# Designing a minibinder against 3-alpha-(or 20-beta)-hydroxysteroid dehydrogenase

An exposed beta-strand offers backbone hydrogen bonds, but a partner that reaches it must also accommodate the mixed nonpolar and charged side chains of the helices on either side. That was the problem posed by this site on bacterial 3-alpha-(or 20-beta)-hydroxysteroid dehydrogenase. All structures and binding outcomes here were predicted by a model rather than measured.

Target sequence: MGRVDNKVALISGGARGMGASHARLLVAEGAKVVIGDILDDDGRNLADELGPAARYVHLDVTKPEHWTAAAATAVGEFGRLNVLVNNAGIINYGPLKTFDLTKWQHILDVNVTGTLLGIQAVIDPMIAANGGSIVNISSIEGLRGAAWVHGYVTSKWAVRGLTKSAALELAPTTFGSTPFTRVSSALR

Starting binder, 65 residues: MSSSSDRPFLFADIDPEEGRLILIISSDGEEEEEKIFDEEDFEIDEDDTEEEILEKMFEIVLDYL

Modelled complex:
Amino acid sequence: MGRVDNKVALISGGARGMGASHARLLVAEGAKVVIGDILDDDGRNLADELGPAARYVHLDVTKPEHWTAAAATAVGEFGRLNVLVNNAGIINYGPLKTFDLTKWQHILDVNVTGTLLGIQAVIDPMIAANGGSIVNISSIEGLRGAAWVHGYVTSKWAVRGLTKSAALELAPTTFGSTPFTRVSSALR
Amino acid sequence: MSSSSDRPFLFADIDPEEGRLILIISSDGEEEEEKIFDEEDFEIDEDDTEEEILEKMFEIVLDYL
Repeated sequence: MGRVDNKVALISGGARGMGASHARLLVAEGAKVVIGDILDDDGRNLADELGPAARYVHLDVTKPEHWTAAAATAVGEFGRLNVLVNNAGIINYGPLKTFDLTKWQHILDVNVTGTLLGIQAVIDPMIAANGGSIVNISSIEGLRGAAWVHGYVTSKWAVRGLTKSAALELAPTTFGSTPFTRVSSALR
Repeated sequence: MSSSSDRPFLFADIDPEEGRLILIISSDGEEEEEKIFDEEDFEIDEDDTEEEILEKMFEIVLDYL
């Protein structure tokens, strides 16, 4: 037991569903967690359930200032931040020919930009913690085989690309040198 | 003092709908290593729900955190 002793995790979309399951598992395995969501009652109830190992913060993943406050809560309450679980996400639907551009932009804002903002917010705390882990969840609960989810599918591939791109940049940073981009051979 | 040598950034992408977990880990001074886990690697049962599959994938990620 205690596979994640000494870890402090920030979880977006953590108030219910699989985000809540991840929070419970992390605490059961020795971590401290900050649960970020917009579902404030559910999130506070979960934090109360988990006790002193958990805190809840209001976190709209599209707002950089919410991410700043969430990261500060992890460091202030638990002394570090070294795990990020980007679990928040939305889905919407429409036939390809007439897919609504407002819905399209909204899903990219939450699923893609929200993931980027989370990564940005944890870089400095993770460097201070001598590294960290960023886990991007590319799933919405109960969604297998759904049609007409063009924005959602696009956002999954975008997050996968962002994951690889961020990994290429951040590996040199954890070793104390002036960062530079190592792009060419690793992206094939 | 040298930089951390045994704890680089780890990135993971979990997609239970495609049955795929991608881990991206780098060693000191080396290119990042991409590890891909497919359904065979997760001990997935025919009766598993998508939620159970995601939990099994997250369990593997815990060992790398």

The binder's first strand paired with the target strand, while its helix lay to one side and its other strands to the other. Each variant was built on the current lead and compared with it. All changes were to binder residues.

## The sheet face and the helix end

F11A+I24L altered two strand residues. F11 had rested among target I134, T163, A166, A167 and L170, and I24 against target T163, K164 and A167. The variant was predicted to bind more weakly. A11 reached only target T163, L24 lost target A167, and the binder shifted. Removing the ring probably left a nonpolar hollow unfilled, although that change was not tested alone.

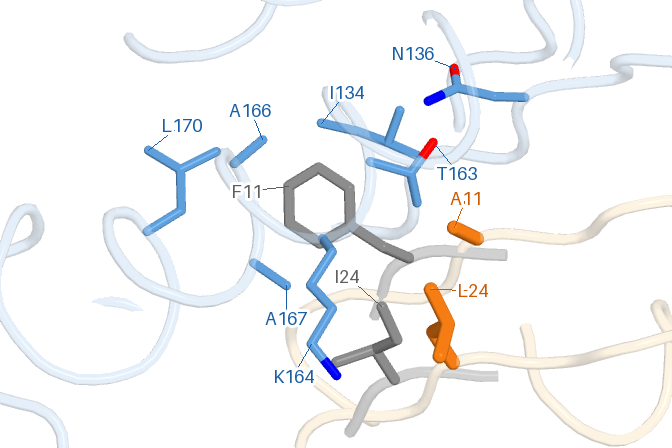
F11A+I24L near target I134, T163, A167 and L170, with old side chains gray, new ones orange and target residues blue. Throughout, dashed lines are the polar contacts of just the one model drawn; the text follows the consensus of the predictions, so the two can differ.

In E17M+I53V+L62M+D63N, the original E17 had hydrogen-bonded to target S139 and Y152 and formed a salt bridge with target K156. I53 had grazed target R144, L62 had touched target R3, L25 and L26, and D63 had paired with that same R3. The modelled interface deteriorated. The binder moved, M17 made only packing contacts, and N63 held target R3 by a hydrogen bond. Losing the salt bridges plausibly outweighed the wider reach of M62.

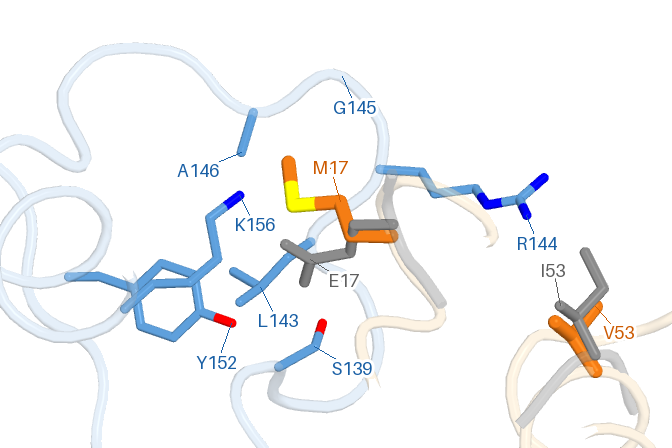
E17M and I53V with target S139, L143, R144, Y152 and K156.

R7Q+E30D+L62F+D63N revisited L62 and D63 beside target R3, along with two loop residues that only skimmed the target. These changes were expected to reduce affinity. F62 added target E29, but N63 hardly reached target R3. Both variants containing D63N fared worse, suggesting, without proving, that its lost charge mattered.

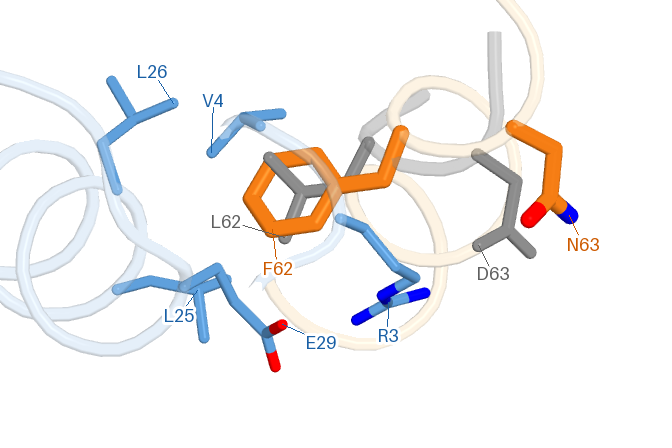
L62F and D63N beside target R3, L25, L26 and E29.

E34D+E55I shortened the salt-bridge partner of target K164 and replaced a glutamate that brushed target M18. Predicted binding weakened. I55 met target S21, while D34 lost the bridge, probably because aspartate is one methylene shorter than glutamate.

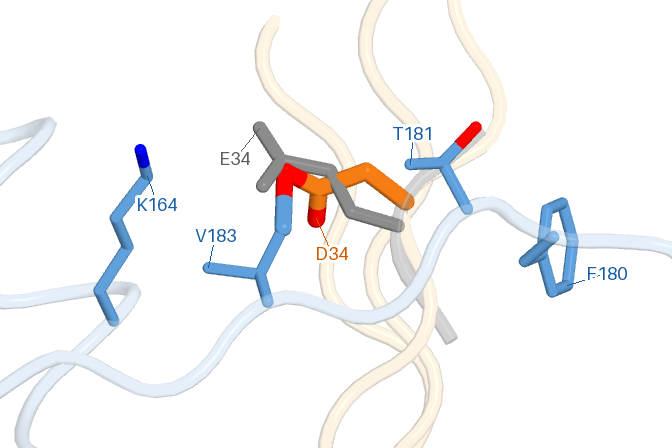
E34D beside target K164.

## The binder's termini and loops

S26V+L65M changed a serine lying against target A171 and the terminal leucine, which touched target V4 and V83. This variant was predicted to bind more tightly and replaced the starting design as the current lead. Both new residues kept the same partners, so the contacts did not explain the gain. Valine's preference for strands or methionine's flexibility may have helped.

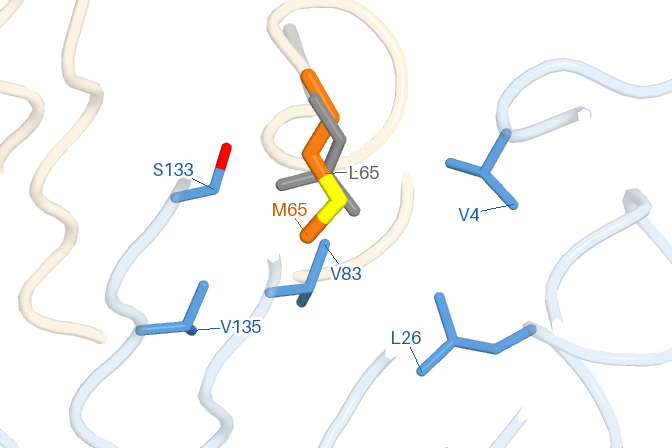
L65M among target V4, L26, V83 and V135.

E32V+M65L replaced a glutamate at the fringe of target L168 and A171 and restored the leucine beside target V4 and V83. The modelled interface deteriorated. V32 had no stable contact, and L65 kept the methionine's partners. Together with the preceding variant, this hinted at a preference for M65, though E32V could also have been responsible.

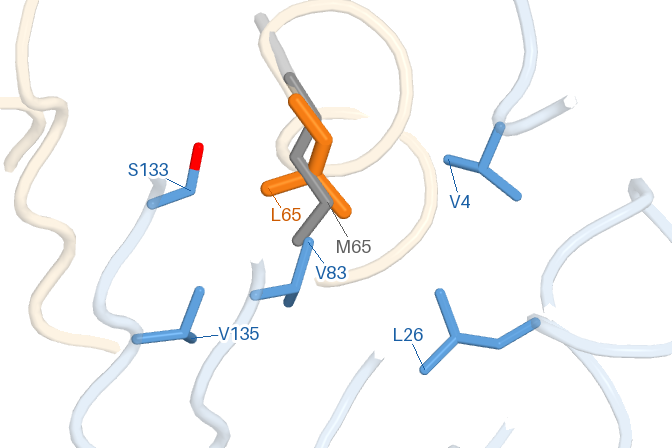
M65L among target V4, L26, V83 and V135.

S5G+D6K fell in the N-terminal loop, where S5 had no lasting contact and D6 grazed target N130. Expected affinity was essentially unchanged, so the current lead stayed. The faint contact passed to G5, consistent with a loop that contributed little.

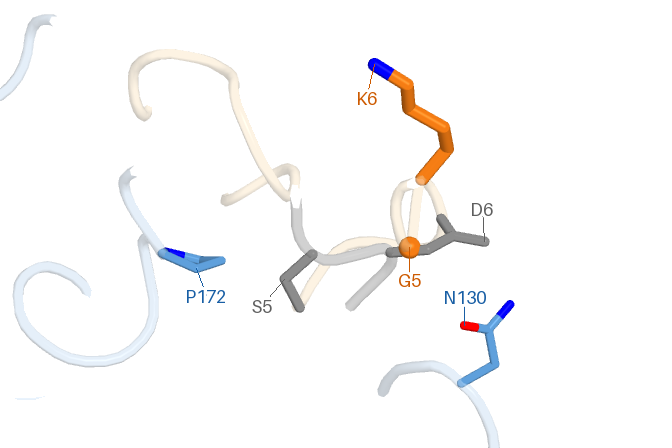
S5G+D6K with target N130 and P172.

## The paired strand and the helix face

D6K+P8A+D13L+E32A combined two peripheral loop changes with two in the first strand. There, P8 had made a backbone hydrogen bond with target G132, and D13 had leaned on target R160. The modelled interface improved, and all four changes were carried forward. A8 kept the backbone bond, while L13 touched target N136 as well as R160. The aspartate had formed no salt bridge, so leucine may have spared the cost of burying a charge, but its effect was not isolated.

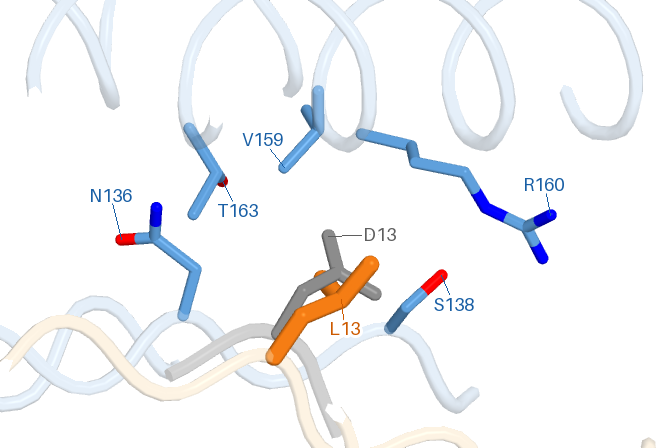
D13L near target N136, V159, R160 and T163.

In D28E+L54Q, the old aspartate had skimmed target P172, and the leucine had lain against target M18 and H22. The pair was expected to enhance affinity and joined the current lead. E28 remained peripheral, whereas Q54 kept target M18 and hydrogen-bonded to target H22. Giving the histidine a polar partner was a plausible source of the gain.

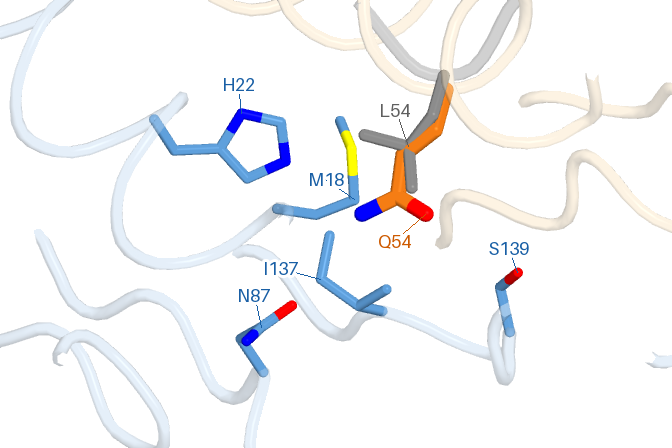
L54Q beside target M18 and H22.

Q54E+F58I changed that glutamine together with F58, whose ring spanned target H22, L25, L26, V85 and V135. Predicted binding held about level, and the changes were not kept. E54 preserved the hydrogen bond, but I58 touched only target H22. The contacts did not explain why so much packing could be lost at no evident cost.

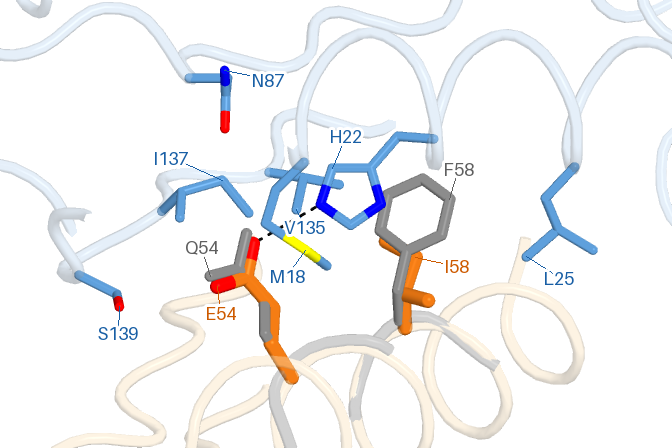
Q54E+F58I with target M18, H22, L25 and V135.

A12K+L62I involved the middle of the paired strand, where A12 made backbone bonds with target I134 and N136 and faced target V135. L62 had contacted target R3, L25, L26 and E29. The variant was predicted to bind far more weakly. The binder shifted, and K12 bonded to target N136 and S138 instead, while I62 lost only target E29. A long, charged side chain probably could not fit the alanine's space and pushed the strand out of register.

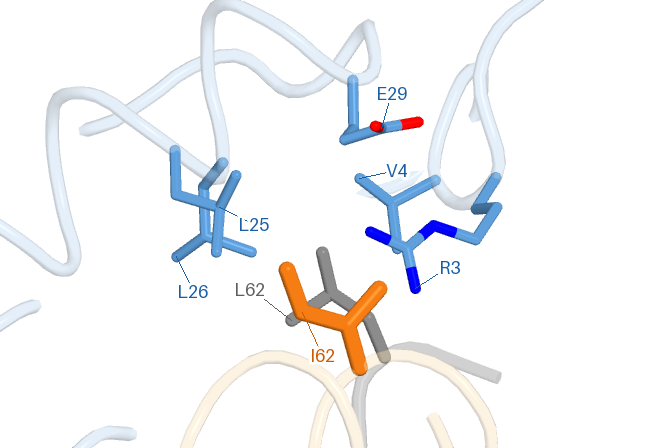
L62I beside target R3, L25, L26 and E29.

E30D+F58L altered a loop residue with no regular partner and, again, the ring reaching from target H22 to V135. The modelled interface deteriorated. L58 retained only target H22 and L25. Reduced packing may have contributed, but isoleucine had lost more without a penalty when accompanied by Q54E, and an effect of E30D could not be excluded.

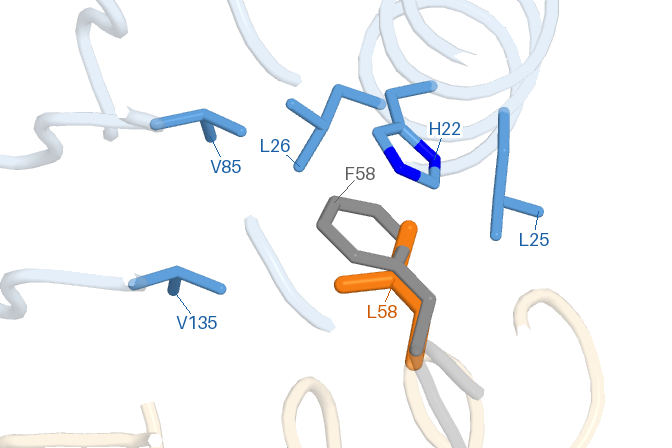
F58L among target H22, L25, L26, V85 and V135.

E51D+E59N changed two helix glutamates. E51 had touched target M18 and the like-charged E141, while E59 had formed a salt bridge with target R3 and touched target L25. Expected affinity scarcely moved, leaving the current lead in place. D51 stayed near the target's negative charge, and N59 hydrogen-bonded to target R3, perhaps compensating for the lost bridge.

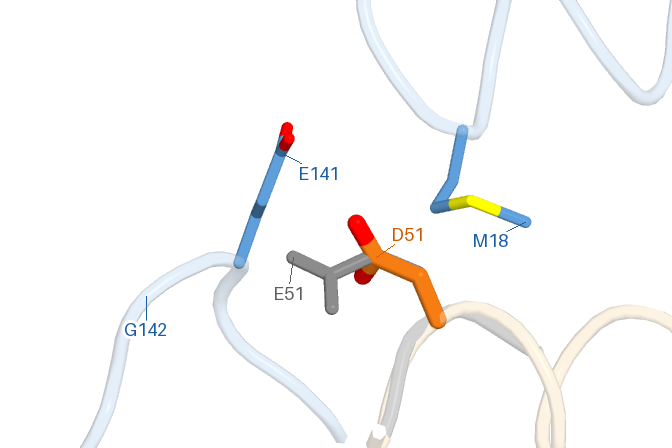
E51D near target M18 and E141.

F58M+D63E replaced the ring by target H22 and V85 and lengthened the aspartate paired with target R3. The modelled interface was about as good as before, and neither change was adopted. M58 reached target H22, L25 and V85, and E63 kept the salt bridge. Both apparently preserved enough of the original chemistry.

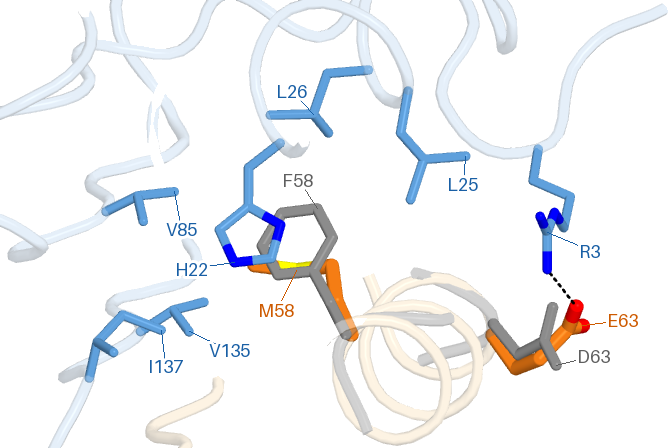
F58M+D63E with target R3, H22, L25 and V85.

## The strand ends and their neighbours

A8R+I24P+S27E+E59K spanned the sheet and helix. A8 had bonded to the backbone of target G132, I24 had touched target K164 and A167, S27 had brushed target P172, and E59 had paired with target R3. The combination was expected to reduce affinity. R8 added target I127 and P24 added target T163, but K59 lost the salt bridge. Proline, lacking a backbone NH, may have disturbed the second strand, and lysine may have been repelled by the target arginine.

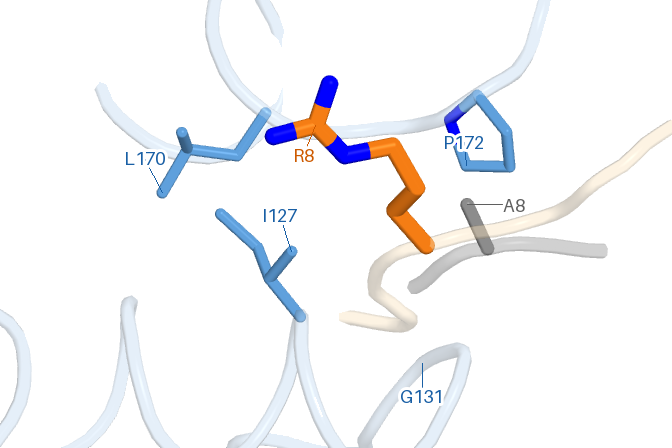
A8R near target I127, G131, L170 and P172.

I14Y+E50M replaced an isoleucine that sat against target V135 and I137, with backbone bonds to target N136 and S138, and a glutamate that formed a salt bridge with target R144. The modelled interface deteriorated sharply. Y14 kept its nonpolar partners but no longer paired backbone to backbone with target S138. M50 lost the bridge, and binder D15 and E17 also lost contacts. The bulky ring may have distorted the strand end, though the missing charge could have shared the blame.

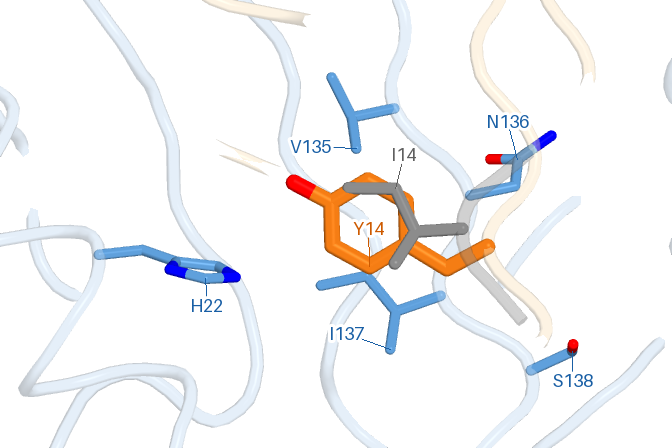
I14Y beside target V135, N136, I137 and S138.

## The whole interface

The best design was the lead established by D28E+L54Q. It carried D6K+P8A+D13L+S26V+D28E+E32A+L54Q+L65M, had a confidently modelled interface, and was predicted to bind far more tightly than the start.

Final binder: MSSSSKRAFLFALIDPEEGRLILIIVSEGEEAEEKIFDEEDFEIDEDDTEEEIQEKMFEIVLDYM

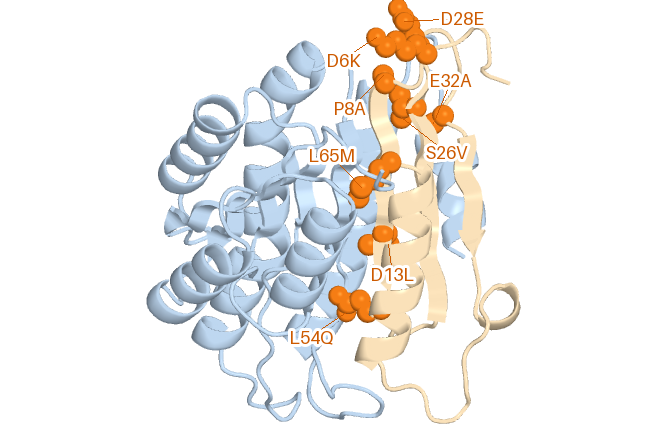
The final complex, with the target pale blue, the binder pale orange and side chains that differ from the start as orange spheres.

The predictions favored a binder strand held in register along target G132 to S138, with a large nonpolar F11, a small A12 and an aliphatic I14. On the binder helix, they favored a partner for target H22 at position 54 and hydrophobic residues at 58, 62 and 65, with methionine tolerated at 58. Binder L13 and V26 also belonged to improved variants. Around this core, the best design placed acids at binder positions 17, 34, 50 and 63, opposite target K156, K164, R144 and R3 respectively.

The predictions disfavored variants that removed the ring at binder position 11, crowded 12 or 14, put proline in the second strand, or gave up those salt bridges. Because every variant combined changes, each of these preferences remained an inference.